Q: The target is NADPH-dependent 7-cyano-7-deazaguanine reductase, with this sequence: MDLTVLGSTVRQPIDHVEVFPAPVDVTRVTFTNDELNSMCPVTEQPDLSTVVIEYVPGEWCVESKSLKLYLWGFRDRAVFAEALAAEIAHEIMRTAEPQRVTVTLTQRPRGGIEVQAVSELTADA

The starting minibinder is: GAREASLDRLAKHLLEAYIAKGLTQDEYPDMAREDLFGPDGLRHQIPGFTYEDYEFVKRQVMAYADQQ

Backbone model:
Amino acid sequence: MDLTVLGSTVRQPIDHVEVFPAPVDVTRVTFTNDELNSMCPVTEQPDLSTVVIEYVPGEWCVESKSLKLYLWGFRDRAVFAEALAAEIAHEIMRTAEPQRVTVTLTQRPRGGIEVQAVSELTADA
Amino acid sequence: GAREASLDRLAKHLLEAYIAKGLTQDEYPDMAREDLFGPDGLRHQIPGFTYEDYEFVKRQVMAYADQQ
């Protein structure tokens, strides 16, 4: 299925992140999304999180519209904060091949506990 | 310089996307404008991106398309 964002007007979630060639002089990029929705696997209630994605580009930068649509796709996913942080980090590593990526996911408290999960991946040397 | 080489690589990347989508060459200029300068355009992710840079990328997309 052709879900490529560049060259089209996609208005649906996608299951991947897309890239464009890293511009000169871009050293580090940070995305913050404070509306990340997912489902709790135990309670089956919605979870609302803030996700911060920071990476040091290699040849590629993350295309922001694709990232938005990719994150939107988690709204119906039953997933723990720890697994979600790791899944996002692995997708960024897979597609953009950054030198390093750090995903920090802070899930809003439920029952008085706030969860913050961090996944940091570094490119193989 | 290095900036122009980077923008040139971007032009090739856009052309590859347009070919993959089956766009005709008549559609390339309008799609490049949307991808670069539209509300969610790449201009927001490229430091110091100017209108001149956009015109350069658009010209390069068409130049590479003509080499087909």

A: Every structure and binding outcome here is computed rather than measured.

Q: Would L42->F leave the binder binding any differently from the template, the best design so far?

A: Yes, far more weakly, by prediction. In a binder loop, L42 rests against target F20. With phenylalanine the binder cannot be placed reliably, perhaps because the ring fits poorly. Leucine stays.

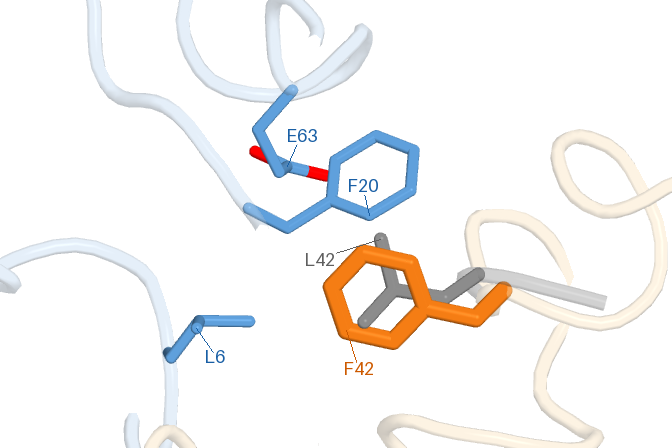
L42->F, with the old side chain gray, the new one orange, and target L6, F20 and E63 blue. Each close-up shows one of several predicted models, with close polar atoms joined by dashes; the text follows the consensus of the predictions, so the two can differ.

Q: I'm deciding whether to order H13->V. Does it bind better or worse than the template?

A: Worse; predicted binding drops, so H13 stays. From helix 1, histidine hydrogen-bonds to the backbone of target V19 and contacts F20 and P21. Valine meets only target M1 and P21, and seems too short to replace the ring.

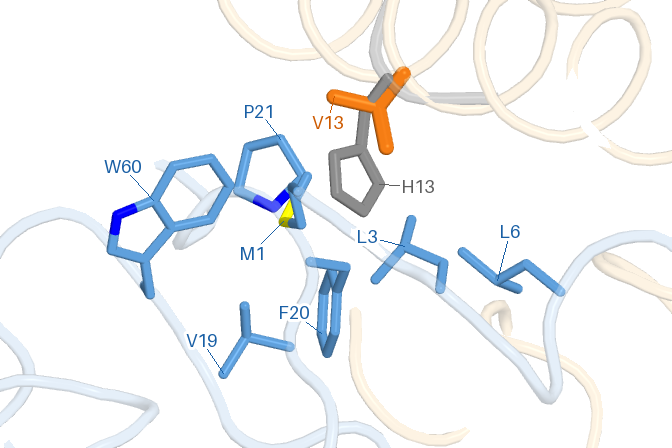
H13->V beside target M1, V19, F20 and P21.

Q: Is P39->D a gain, a loss or neutral for binding?

A: A predicted gain, and D39 enters the template. Neither residue at this loop position steadily touches the target. Binder M31 gains contact with target S8, while binder K21 loses its hydrogen bond to the target T4 backbone. These shifts do not clearly explain the gain.

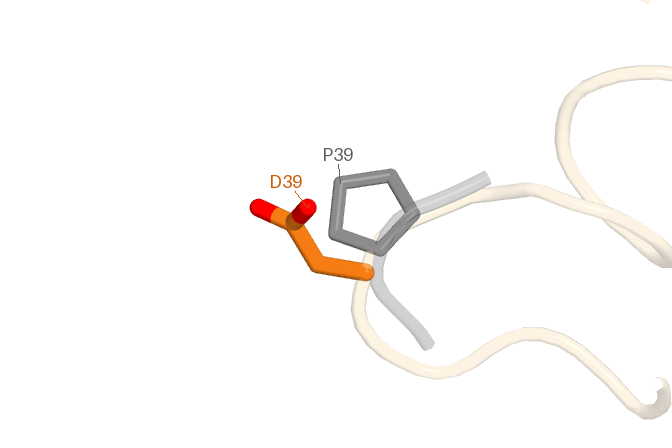
P39->D, with no target residue close enough to draw.

Q: Would L42->F change binding on this new template?

A: Yes, it is predicted to bind far more weakly, so leucine stays. Phenylalanine keeps leucine's contacts with target L6 and F20 and adds E63. However, binder H13, I46 and P47 lose target W60, F20 and P23, respectively, suggesting that the ring displaces other parts of the interface.

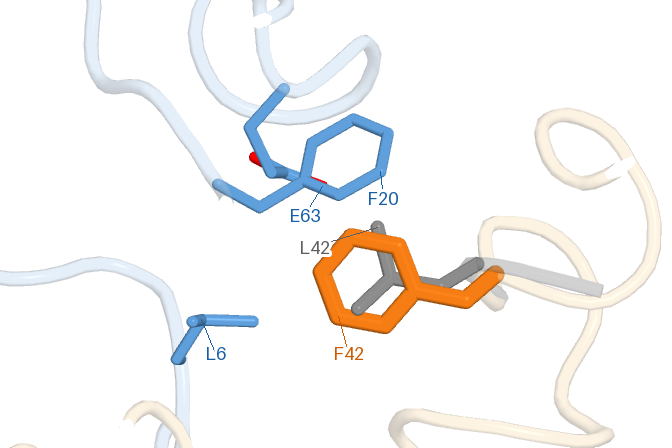
L42->F beside target L6, F20 and E63.

Q: Does P47->Y bind better or worse than the template?

A: Worse in the model, so P47 remains. This loop proline sits against target P23 and V26, whereas tyrosine finds no lasting contact. The compact ring probably suits that nonpolar patch better.

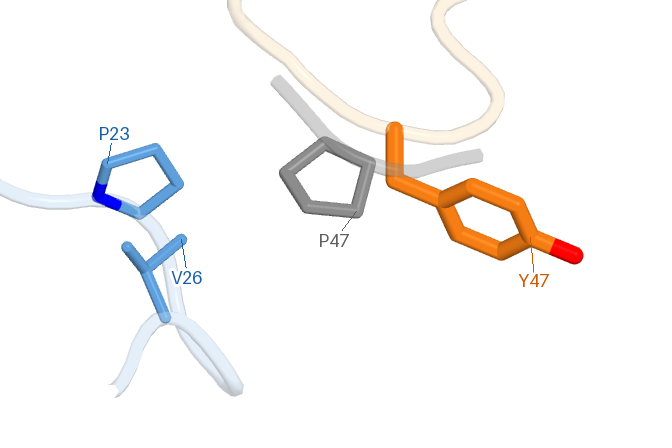
P47->Y beside target P23 and V26.

Q: How would you label H13->F: gain, loss or neutral?

A: A computed gain, and F13 is carried forward. Phenylalanine gives up the hydrogen bond to target V19 but lies against that residue, keeps F20, P21 and W60, and adds M1, L3 and L6. A nonpolar ring plausibly suits this hydrophobic cluster. Binder K21 also gains a hydrogen bond to the target L3 backbone.

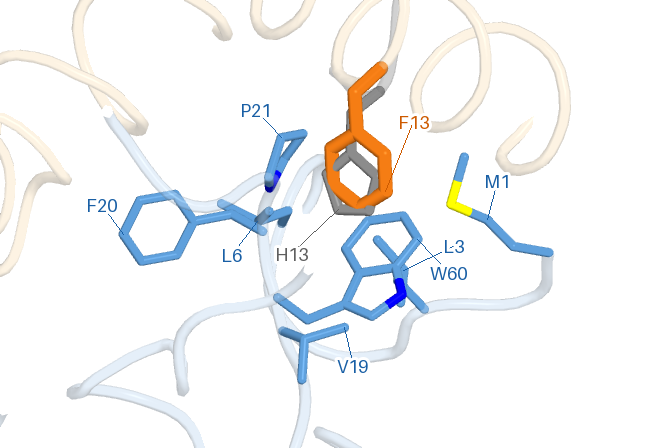
H13->F among target M1, L3, L6, V19, F20, P21 and W60.

Q: Would L14->D bind any differently from the template?

A: Yes, far more weakly, the prediction says, and it is dropped. L14 in helix 1 touches target L6; with aspartate, no dependable bound arrangement emerges. Burying a charge against leucine is probably costly.

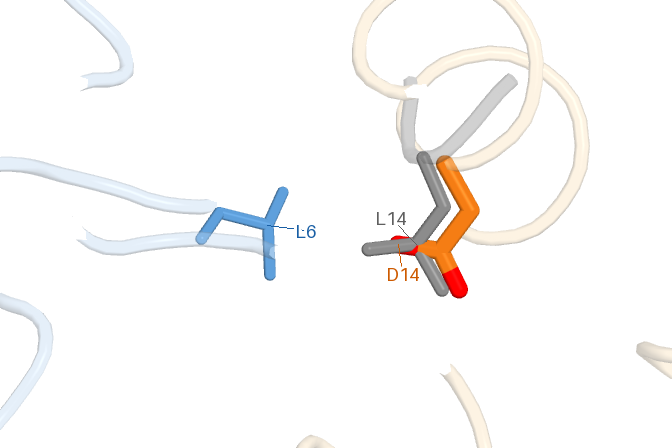
L14->D beside target L6.

Q: If I order L42->H, should I expect better or worse binding?

A: Expect much worse. The loop leucine contacts target L6 and F20, while the histidine variant's placement is uncertain. Both rings tried here fare badly, suggesting a need for leucine's aliphatic shape. The template keeps L42.

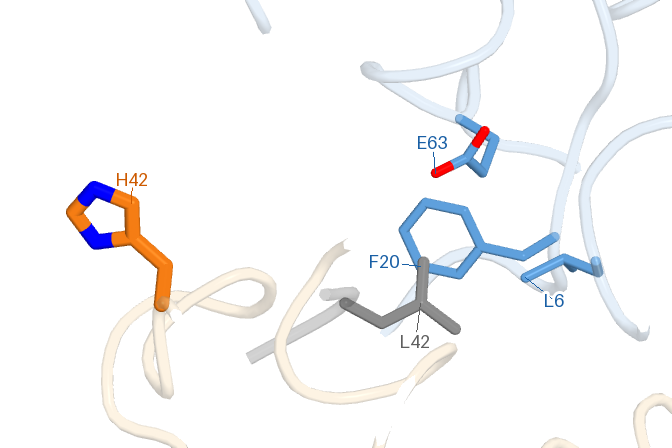
L42->H laid onto the earlier design's pose, beside target L6, F20 and E63.

Q: Does M31->E count as gain, loss or neutral?

A: A predicted loss, so M31 stays. From helix 2, methionine covers target G7 and S8; glutamate touches only G7. A negative charge may be poorly suited to lying along this loop.

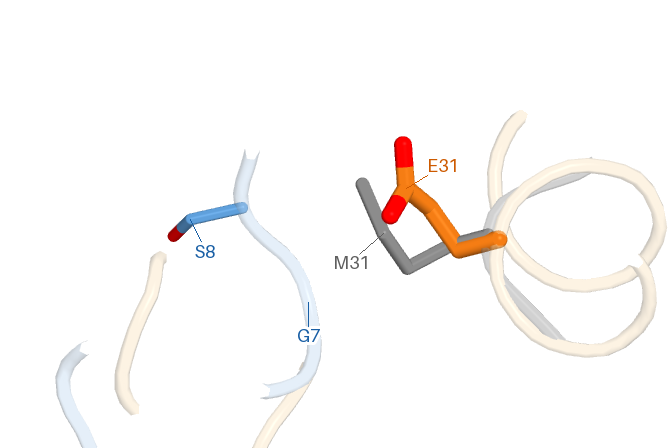
M31->E beside target G7 and S8.

Q: Would V57->I make any difference to binding?

A: No, essentially none is predicted. Neither side chain at this helix 3 position stays in contact with the target, which likely explains it. The template retains valine.

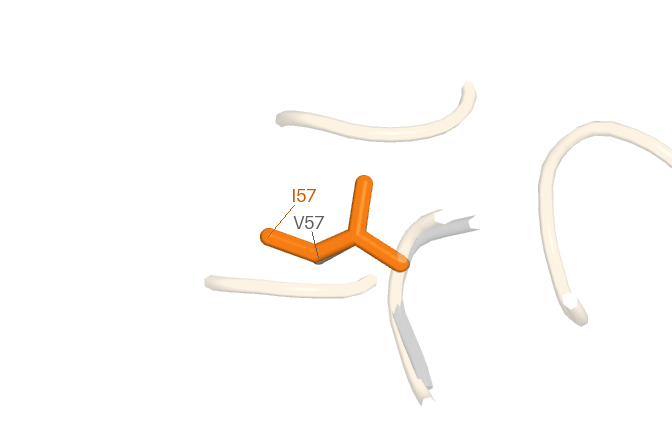
V57->I, with no target residue near enough to show.

Q: I'm considering F13->L. Is it better or worse than the template?

A: Far worse; modelled binding drops sharply, and F13 stays. Of the whole target cluster around the phenylalanine, leucine reaches only F20, and binder L42 also loses target L6. Taken with valine's result, this suggests that position 13 needs a broad, flat ring, with hydrophobicity alone insufficient.

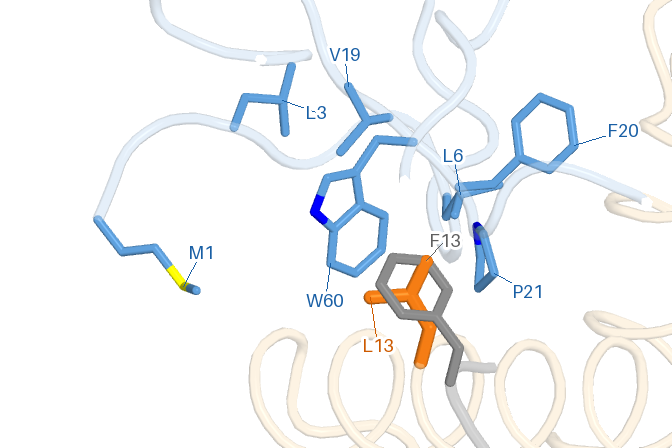
F13->L among target M1, L3, L6, V19, F20, P21 and W60.

Q: Gain, loss or neutral for Q45->F?

A: A large predicted loss, so Q45 remains. This loop glutamine hydrogen-bonds to the backbone of target V62 and S64 and to the S64 side chain, and touches F20 and E63. Phenylalanine contacts target F31 and S64 but cannot make those bonds. New hydrogen bonds elsewhere, from binder S6 to target V24 and binder D40 to target S64, apparently cannot compensate.

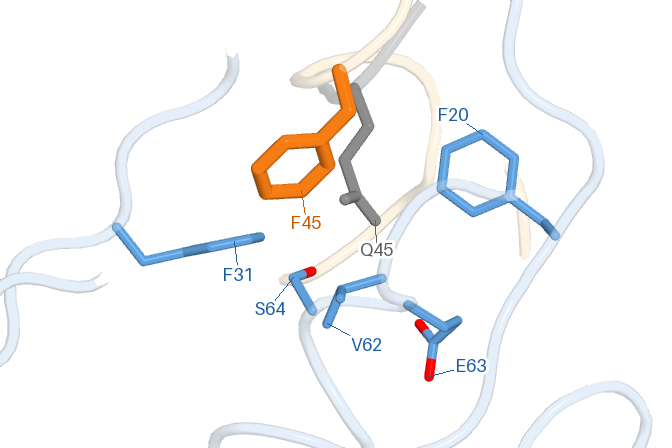
Q45->F beside target F20, F31, V62, E63 and S64.

Q: Would L23->F alter how the binder holds the target?

A: Yes, it is expected to bind more weakly and is set aside. Either residue in this loop only grazes target G7, but binder K21, M31 and L42 lose target G7, S8 and L6, respectively. The larger ring may disturb the fit indirectly.

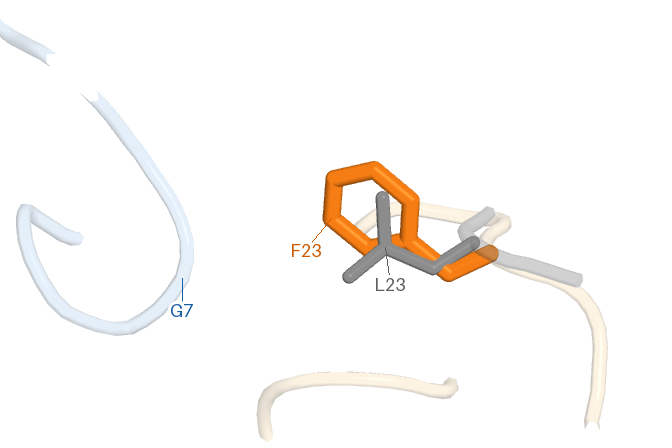
L23->F beside target G7.

Q: Before I order K21->N, does it bind better or worse?

A: Better; predicted binding improves, and N21 joins the template. In helix 1, lysine hydrogen-bonds to the backbone of target L3 and T4. Asparagine bonds to the backbone of target T4 and L6 and to the T4 side chain, while touching L3 and G7. Its short amide, both donor and acceptor, probably matches this loop better, even though binder F13 loses target M1 and L3.

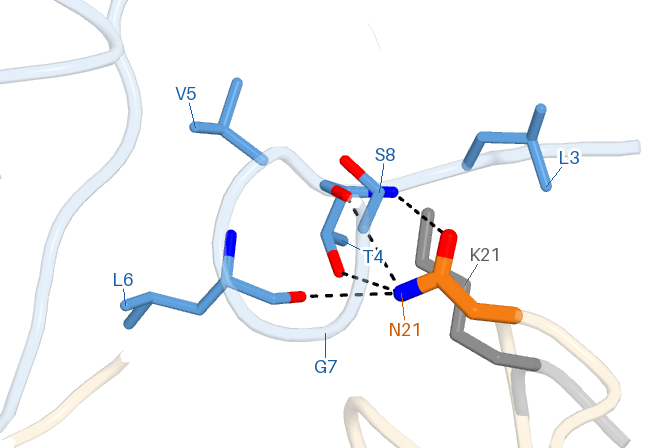
K21->N beside target L3, T4, L6 and G7.

Q: Which label fits A2->S: gain, loss or neutral?

A: Neutral, as computed, so A2 stays. Both residues, early in helix 1, merely brush target V24, likely leaving the hydroxyl little to do. Binder F13 loses target L6 without evident cost.

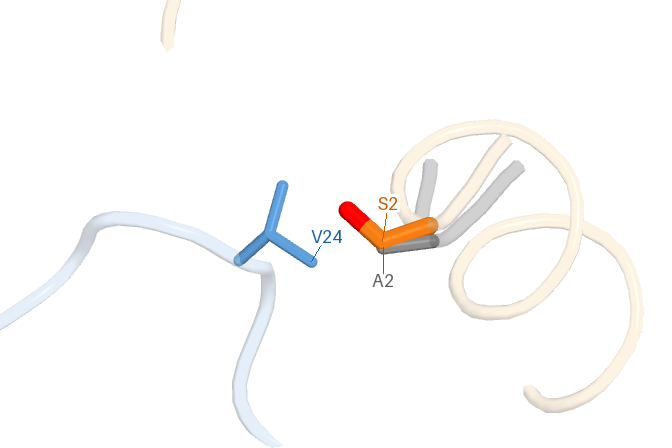
A2->S beside target V24.

Q: Would I46->V bind differently from the template?

A: No, essentially no differently in the prediction. Both branched side chains reach target P23 from the binder loop, so isoleucine's extra carbon seems dispensable. The template keeps I46.

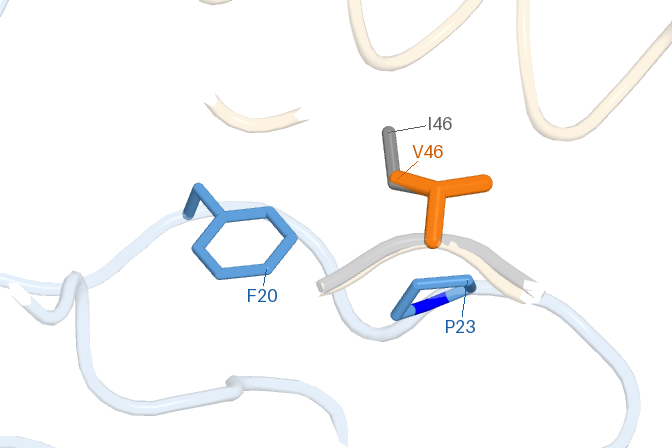
I46->V beside target F20 and P23.

Q: Would M31->H be a better or worse variant to order?

A: Neither; predicted binding is about the same, and M31 stays. Histidine preserves the contacts with target G7 and S8, and binder N21 adds a hydrogen bond to the G7 backbone. Given glutamate's result, covering both residues without a negative charge may be what counts.

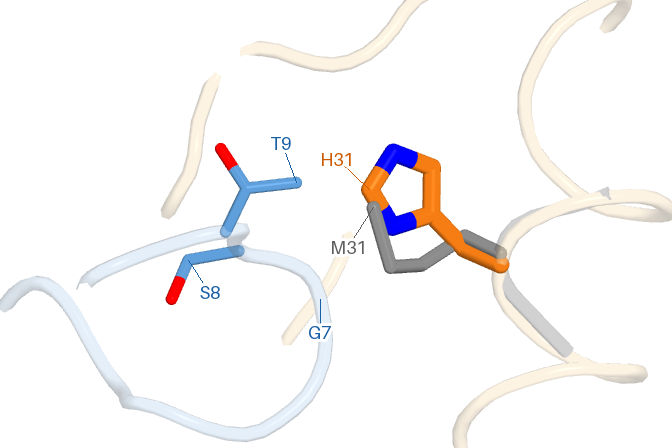
M31->H beside target G7, S8 and T9.

Q: Which design comes out best overall?

A: The one with the substitutions P39->D + H13->F + K21->N. It is predicted to bind far better than the start, with a confidently modelled interface. Its sequence is: GAREASLDRLAKFLLEAYIANGLTQDEYPDMAREDLFGDDGLRHQIPGFTYEDYEFVKRQVMAYADQQ

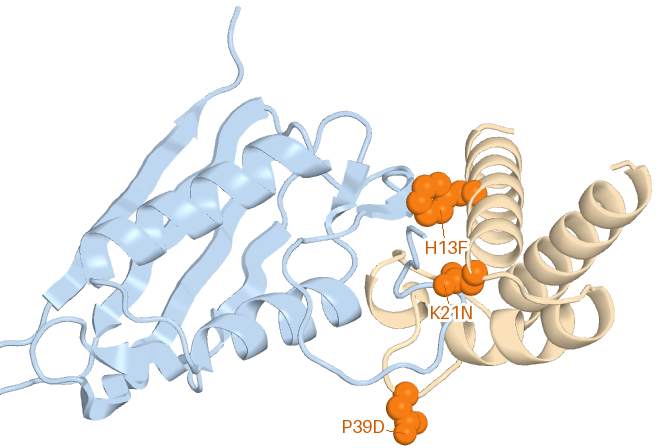
The final complex, with the target pale blue, the binder pale orange and the side chains changed from the start as orange spheres.

Q: What does this target want from a binder?

A: The predictions favor a closely fitted hydrophobic center. On the binder, that means an aromatic F13 against target L6, V19, F20, P21 and W60, L14 against target L6, and L42 against target L6 and F20. Around it, they favor amides that bond to target backbone: binder N21 at target T4 and L6, and binder Q45 at target V62 and S64.

They also favor a compact binder P47 by target P23 and V26, methionine or histidine at binder position 31, and isoleucine or valine at 46. Binder D39 helps for unclear reasons. Binder D35 hydrogen-bonds to the target G7 backbone and binder D40 forms a salt bridge with target K68, though no step tests either.

In the binder, the predictions argue against rings at 42, aliphatic replacements at 13, negative charge at 14 or 31, and bulky aromatics at 23, 45 or 47.